Researcher: The target is lytic murein transglycosylase B from Comamonadaceae: MQLADRIAARNDLDAQWTRRIIGSARVIEPIKKLVLPPPESGQKKNWNAYRARFVEPTRIRAGVRFRDAHLDALQRAEQQFGVPAGIIVGVLGMETLWGQQTGKIRVLDALATLAIDFPREHPRAAARSEYFVQELEQFLLLMHHSDSDPRTPRGSYAGDMGMPQFMPSSWARYGVDFNNDGHIDLWNAEDAIGSVANYLQGHGWMAGLPVYYRIAAGVSEPVLRSLGSGGLAPRHSIEALHEQGISLVNDQGQELAPHSLAELRLALVELENRSSPSLFVAATGNLQALTRYNPSRYYAMAVTELGAAIAAVSPQRSQGR

The starting design is a 63-residue minibinder: MTTESEIKERLIIILELYMDGNMSESDVWDMLEKRLVSFKGYDVEDFTNEESIEKLLEKLKKE

Computed backbone of the complex, before any changes:
Amino acid sequence: MQLADRIAARNDLDAQWTRRIIGSARVIEPIKKLVLPPPESGQKKNWNAYRARFVEPTRIRAGVRFRDAHLDALQRAEQQFGVPAGIIVGVLGMETLWGQQTGKIRVLDALATLAIDFPREHPRAAARSEYFVQELEQFLLLMHHSDSDPRTPRGSYAGDMGMPQFMPSSWARYGVDFNNDGHIDLWNAEDAIGSVANYLQGHGWMAGLPVYYRIAAGVSEPVLRSLGSGGLAPRHSIEALHEQGISLVNDQGQELAPHSLAELRLALVELENRSSPSLFVAATGNLQALTRYNPSRYYAMAVTELGAAIAAVSPQRSQGR
Amino acid sequence: MTTESEIKERLIIILELYMDGNMSESDVWDMLEKRLVSFKGYDVEDFTNEESIEKLLEKLKKE
């Protein structure tokens, strides 16, 4: 009740309406346990297993069907936002299987549960509760401004919505009416395509650059790991890497000249493989942009690899069944 | 409730949310990976598809 009045006052919303909507929310007890931090783990990750789960023939075929059904929207998004169609398709495939799994939890219930009843044992419980209060505010504003019932939308356990799994603040900031029907609808494929592209552009996507370059074989892992200790922020020039014995290979199999692309900076990124050798790549800032969607370098690489696998399949316009 | 019991409870919740379509597979892998290694030697890398996750859920509920 006090939360509803605070939200209404801050946003110039009708107080009675706001109390009625928030008062109708149901607590979802199981989701509260998911927001507590997991125990620390020293276990190495396994990129080969991660990739094999997401970049496999069944998912690729589904992605090809989606790409073929939406070729025009994907081309427009690439032209307008500078984000490759394959990346957009990769994100939507990783997030919802192109809309097959968008969530069945009332968004109002998820956001209200986490805003009002955030677990007090969390080390940053007050800050996390306030985050979900702000997302609940944005959700109510979106619904009010579109004259929509806030009790209807369904999504994830955390309030993610639609094919791109946007939080309310991301919807407000980056949502695009890409089919020009006067409404932003994130369950619509064209709006999802435009909104993903807009999101990545807004997070620093650099048009015309790949996500990463391969590293030529023969460089020792201790050297690579030492250079990668600074995280995902790009800081090494091609020339500086070459001086360390690290040669880069583009997607056409050609080694990059040490002085080419002089202004480009790269991060050396390790993808662990449990007991097998790690994969190292030289990542552009586009990998970092993808981690804004999900902080995992494994997720960002899987988006990239799935998108590339789908893009490698020729379009089939007359076979669009 | 013990630490093992708390980990098991969270794993069941994660898997049920996934099977109901309420959590993305990338989020499931991240959450399961840390918890499965800590619980009875289960390993998320044993999963290659949804059928494997259903089997794990059934095992966790029996235990």

Where does it sit?

Modeller: All structures and binding outcomes here are computed, not measured. The binder's first helix lies against target P30, K33 and L34, and the following loop meets target G103 to I105 and Y157. Its second helix reaches target Y50 and F54, the positively charged K45, R53 and R59, and a proline-rich loop around P38. The next binder loop approaches target R274.

Researcher: Take R35F/E45Q. R35, in the second helix, rests against target P38, while loop residue E45 touches target A49 and forms a salt bridge with R274.

Modeller: This variant is expected to enhance affinity and becomes the baseline. F35 covers target P38 and P39, and Q45 trades the old contacts for a hydrogen bond to target N46. Aromatic rings stack well against prolines, which may explain the gain, though either substitution could contribute.

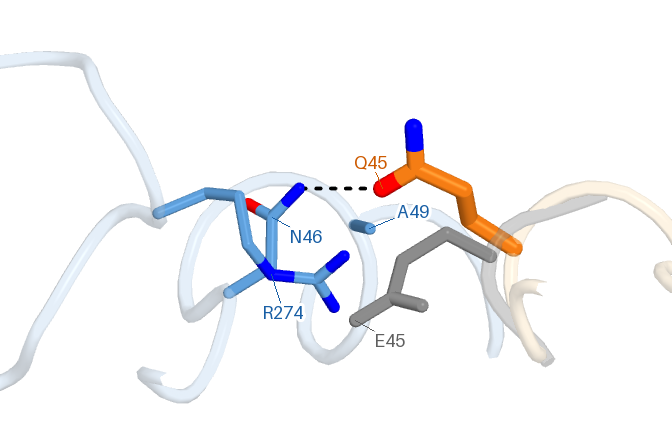
E45Q near target N46, A49 and R274, with the old side chain gray, the new one orange and target residues blue. These views use one predicted model apiece and draw its polar contacts as dashes; only those that persist from model to model count as bonds in the text.

Researcher: What about N22D/S38Q? Loop residue N22 touches target I105 and hydrogen-bonds to the backbone of K104 and I105. S38, in the second helix, contacts target P39.

Modeller: Computed binding goes down sharply, so the baseline stays. The binder cannot be placed reliably, leaving its new contacts unknown. Aspartate lacks asparagine's side-chain hydrogen-bond donor, which might matter beside the target backbone.

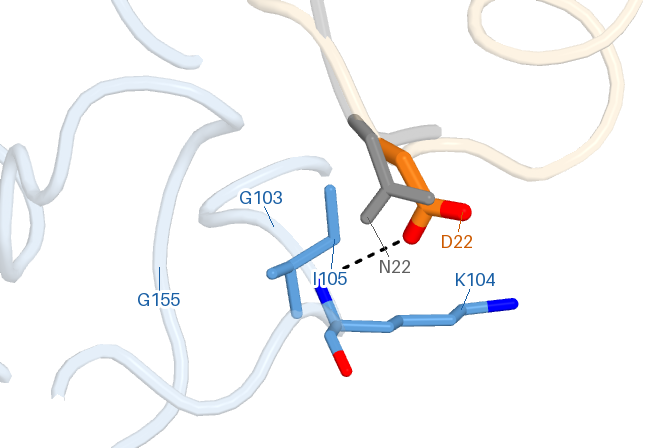
N22D beside target G103, K104, I105 and G155.

Researcher: And L17Y, in the first helix? The leucine touches target L34.

Modeller: It is predicted to strengthen binding and is carried forward. Y17 keeps target L34 and adds P30, I31, I105 and Y157. The larger ring probably fills a hydrophobic space that leucine only partly occupies, outweighing a lost salt bridge between binder E9 and target K33.

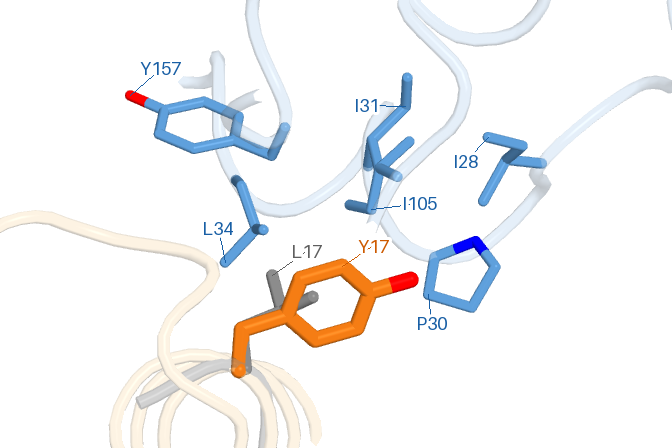
L17Y among target P30, I31, L34, I105 and Y157.

Researcher: W29Y/S38H changes the second helix. W29 lies against target A49, Y50, R53 and F54, while S38 now only grazes target P39.

Modeller: The pair is predicted to be helpful and joins the baseline. Y29 retains those neighbours except A49. H38 rests on target P39 and hydrogen-bonds to the backbone of E40, and binder Q45 gains a hydrogen bond to target R274. A better grip on the proline-rich loop is plausible, but neither substitution can take sole credit.

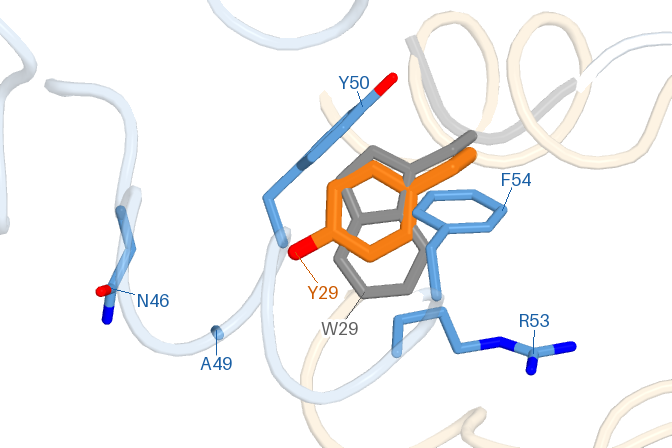
W29Y beside target A49, Y50, R53 and F54.

Researcher: How does D20A/S26A fare? D20, in the first helix, brushes target K104. S26, in the second, lightly contacts target Y50, F54, M94, N294 and Y299.

Modeller: Computed binding is essentially unchanged, and the baseline stands. Both alanines make only glancing contacts, suggesting that neither original polar group contributes much.

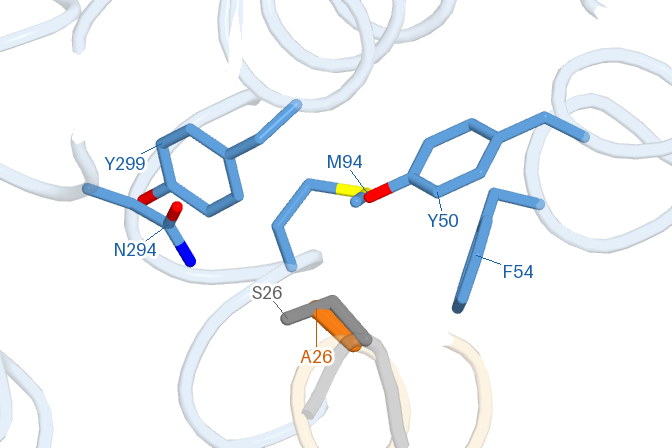
S26A near target Y50, F54, M94, N294 and Y299.

Researcher: Consider R10I/N22D. R10, in the first helix, touches target K33 and hydrogen-bonds to the backbone of L36 and P37. N22 engages target K104, I105 and Y157.

Modeller: This variant is predicted to bind more weakly and is set aside. I10 still touches target K33 but cannot make arginine's hydrogen bonds, while D22 keeps the asparagine's contacts. The lost bonds may be responsible, though the charge introduced by N22D is also suspect, since both variants carrying it fare worse.

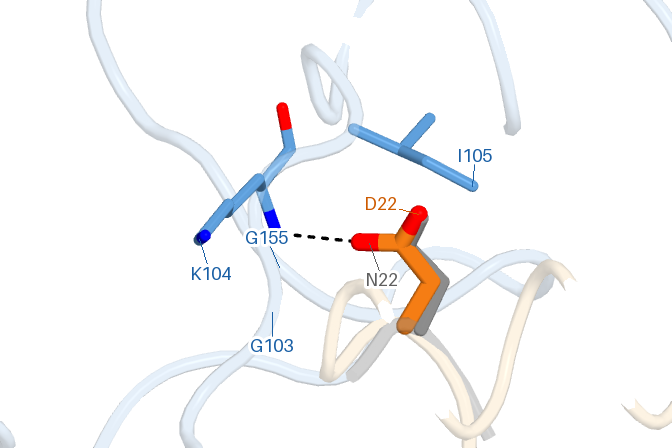
N22D with target G103, K104, I105 and G155.

Researcher: Q45E restores the starting loop residue. Q45 currently touches target N46, A49 and R274, hydrogen-bonding to N46 and R274.

Modeller: The reversal is predicted to be harmless, with no gain, so Q45 stays. Glutamate has the same neighbours and forms a salt bridge with target R274. Either residue seems to serve, which points indirectly to R35F as the source of the earlier improvement.

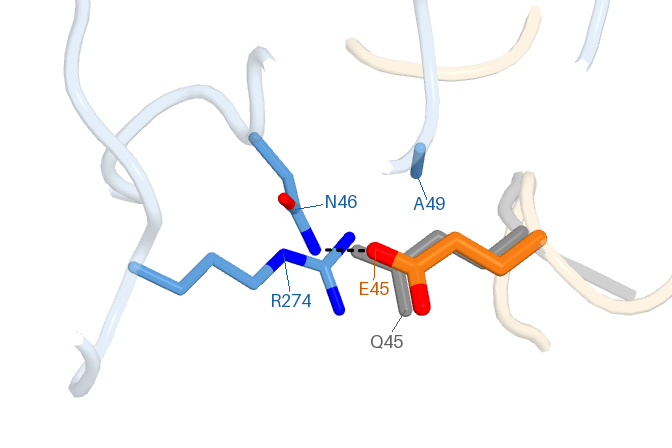
Q45E beside target N46, A49 and R274.

Researcher: What does E50R do? E50, in the third helix, has no persistent contact with the target.

Modeller: Computed binding holds level, and the substitution is not kept. Arginine finds no lasting partner either, so this position is probably too remote for its charge to matter.

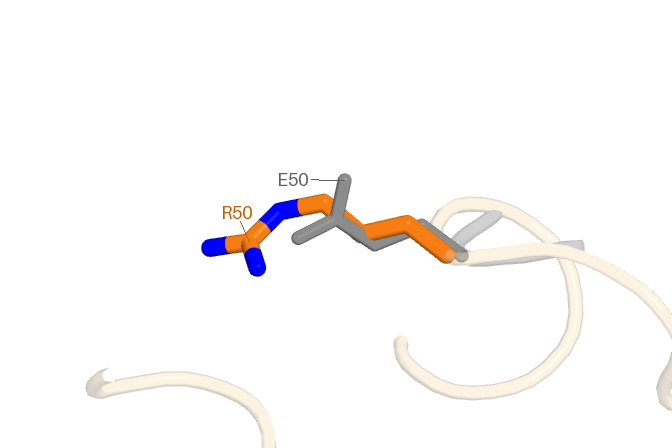
E50R, with no target residue close enough to show.

Researcher: Now D20E/K34L. D20 skims target K104, and K34, in the second helix, lies along target P38 and S41.

Modeller: It is expected to reduce affinity greatly and is dropped. E20 remains peripheral, L34 keeps target P38 but loses S41, and binder Q45 lets go of target R274. Lysine may suit this partly polar edge better than leucine, but these modest shifts do not fully explain so large a fall.

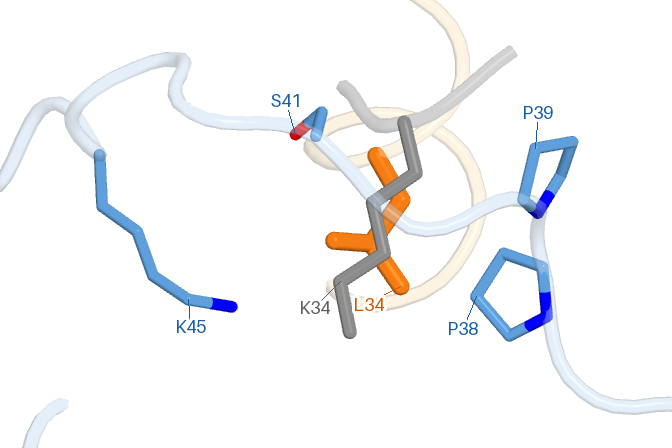
K34L near target P38, P39, S41 and K45.

Researcher: And E33P/F47Y? E33, in the second helix, forms a salt bridge with target K45, while loop residue F47 just reaches target R53.

Modeller: The combination is predicted to be harmful, so the baseline holds. P33 loses the bridge and merely grazes target Q43, and Y47 makes no stable contact. Binder D30 pairs with target K45 instead, apparently without making up the loss. Proline also lacks a backbone NH and may distort the helix.

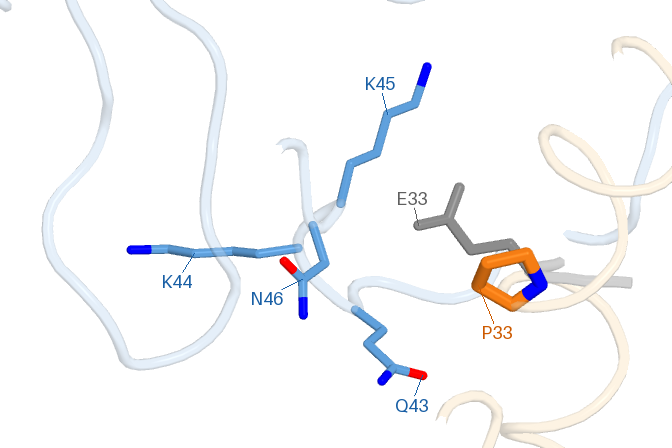
E33P beside target Q43, K44, K45 and N46.

Researcher: What happens with M23V/Y29K? Loop residue M23 touches target L34 and Y157, and Y29 sits against target Y50, R53 and F54.

Modeller: This variant is predicted to bind far more weakly and is discarded. No dependable bound arrangement emerges, so any explanation is tentative. Lysine would replace an aromatic ring with a positive charge near target R53, and valine may be too short to reach methionine's partners.

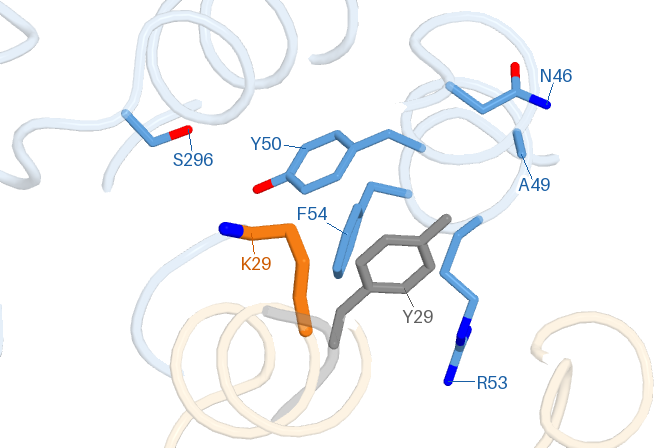
Y29K, overlaid on the baseline pose, near target Y50, R53 and F54.

Researcher: How about S26A alone? The serine has those faint contacts around target F54 and Y299.

Modeller: It is predicted to be neutral, and S26 remains. Alanine skirts nearly the same surface, missing only target N294. As D20A/S26A suggests, the hydroxyl looks dispensable.

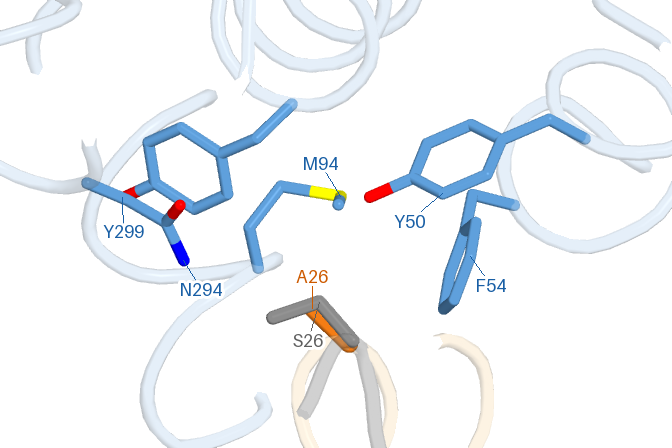
S26A among target Y50, F54, M94, N294 and Y299.

Researcher: D20E/E25D changes the lengths of two acids. D20 sits at the edge of target K104. E25, in the second helix, touches target R53 and F54 and forms salt bridges with R53 and R59.

Modeller: Computed binding stays about the same, and neither is adopted. D25 preserves both bridges, so charge may matter more than length there. E20 makes a backbone hydrogen bond to target K104. Its tolerance here casts suspicion on K34L in the earlier pair.

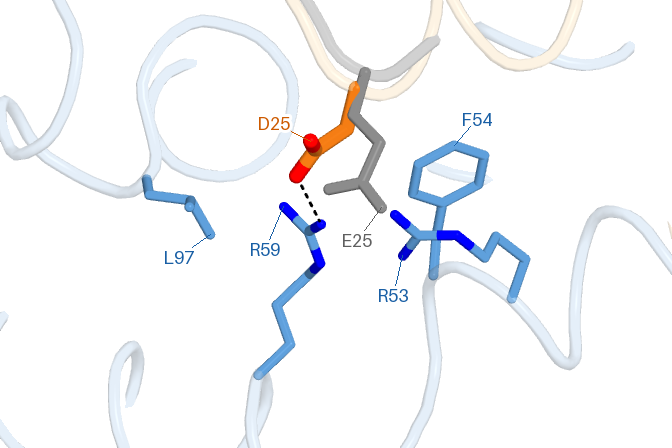
E25D beside target R53, F54, R59 and L97.

Researcher: Take S26T/Y29L. S26 lightly meets the patch around target F54 and Y299, and Y29 contacts target Y50, R53 and F54.

Modeller: This is predicted to weaken binding and is not retained. T26 sits more snugly against target F54 and Y299, and L29 keeps tyrosine's partners. However, binder G21 loses its backbone hydrogen bond to target G103, and binder E33 its bridge to target K45. The new shapes may shift the binder, or leucine may match the aromatic patch less well.

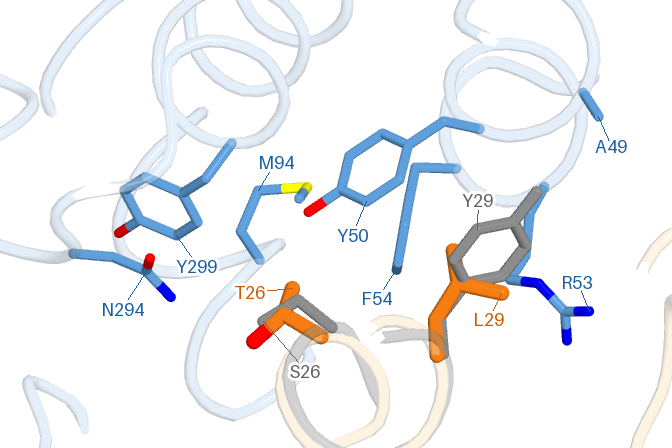
S26T/Y29L near target Y50, R53, F54 and Y299.

Researcher: What of E33R by itself? E33 is the salt-bridge partner of target K45.

Modeller: Computed binding goes down steeply, so E33 stays. The binder's placement is too uncertain to assign contacts. Arginine probably turns attraction to target K45 into repulsion, consistent with the milder loss in the variant carrying uncharged proline here.

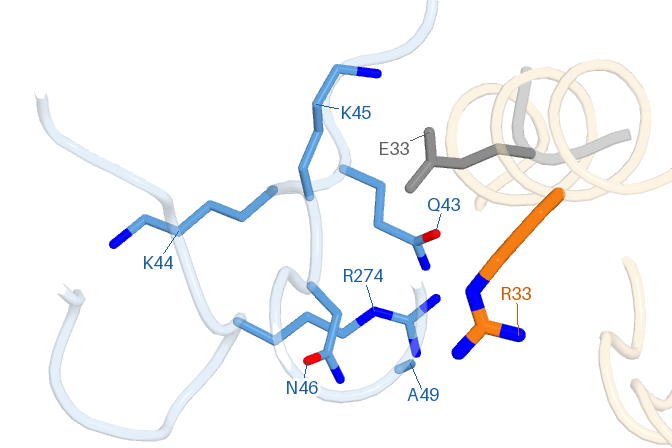
E33R, overlaid on the baseline pose, near target Q43, K44, K45 and R274.

Researcher: And E25W/Q45W? E25 pairs with target R53 and R59 and touches F54, while Q45 hydrogen-bonds to target N46 and R274 beside A49.

Modeller: The pair is expected to reduce affinity and is left out. W25 lies against target R53 and F54, and W45 against target N46, A49 and R274, but the salt bridges and hydrogen bonds at these positions disappear. Bulk apparently cannot replace that polar pairing.

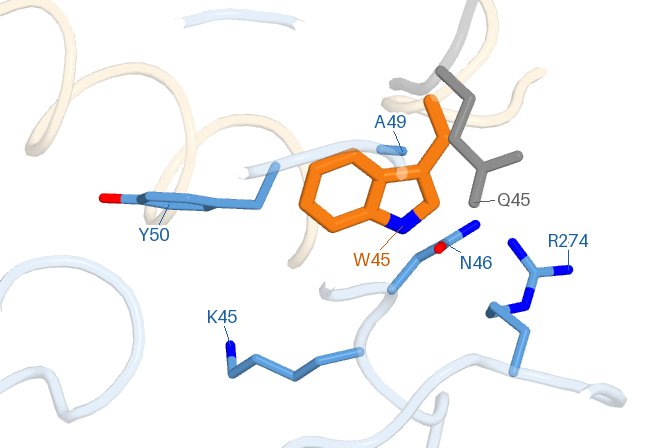
Q45W beside target N46, A49 and R274.

Researcher: Which design comes out best overall?

Modeller: The one carrying L17Y/W29Y/R35F/S38H/E45Q, which is predicted to bind far more tightly than the starting design: MTTESEIKERLIIILEYYMDGNMSESDVYDMLEKFLVHFKGYDVQDFTNEESIEKLLEKLKKE

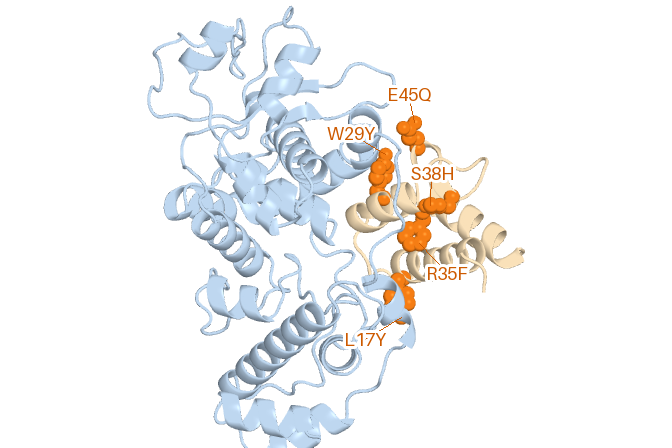
The final complex, with the target pale blue, the binder pale orange and side chains that differ from the start as orange spheres.

Researcher: So what does this target want from a binder?

Modeller: The predictions favor rings against its hydrophobic and proline-rich surfaces. Binder Y17 is the clearest case, spanning target L34, I105 and Y157. Paired substitutions also support Y29 against target Y50 and F54, and F35 and H38 around target P39.

They also favor acids facing the target's positive charges: E33 for target K45, and glutamate or aspartate at binder position 25 for target R53 and R59. Binder position 45 accepts glutamine or glutamate. Binder R10 and N22 hydrogen-bond to the target backbone and look worth keeping, as do M23 and K34, while positions 20, 26 and 50 show no gain.

The predictions argue most directly against a positive charge at binder position 33. Less certainly, because the substitutions come in pairs, they disfavor proline there, aspartate at 22, leucine at 34, losing the ring at 29, and trading polar partners for hydrophobic bulk.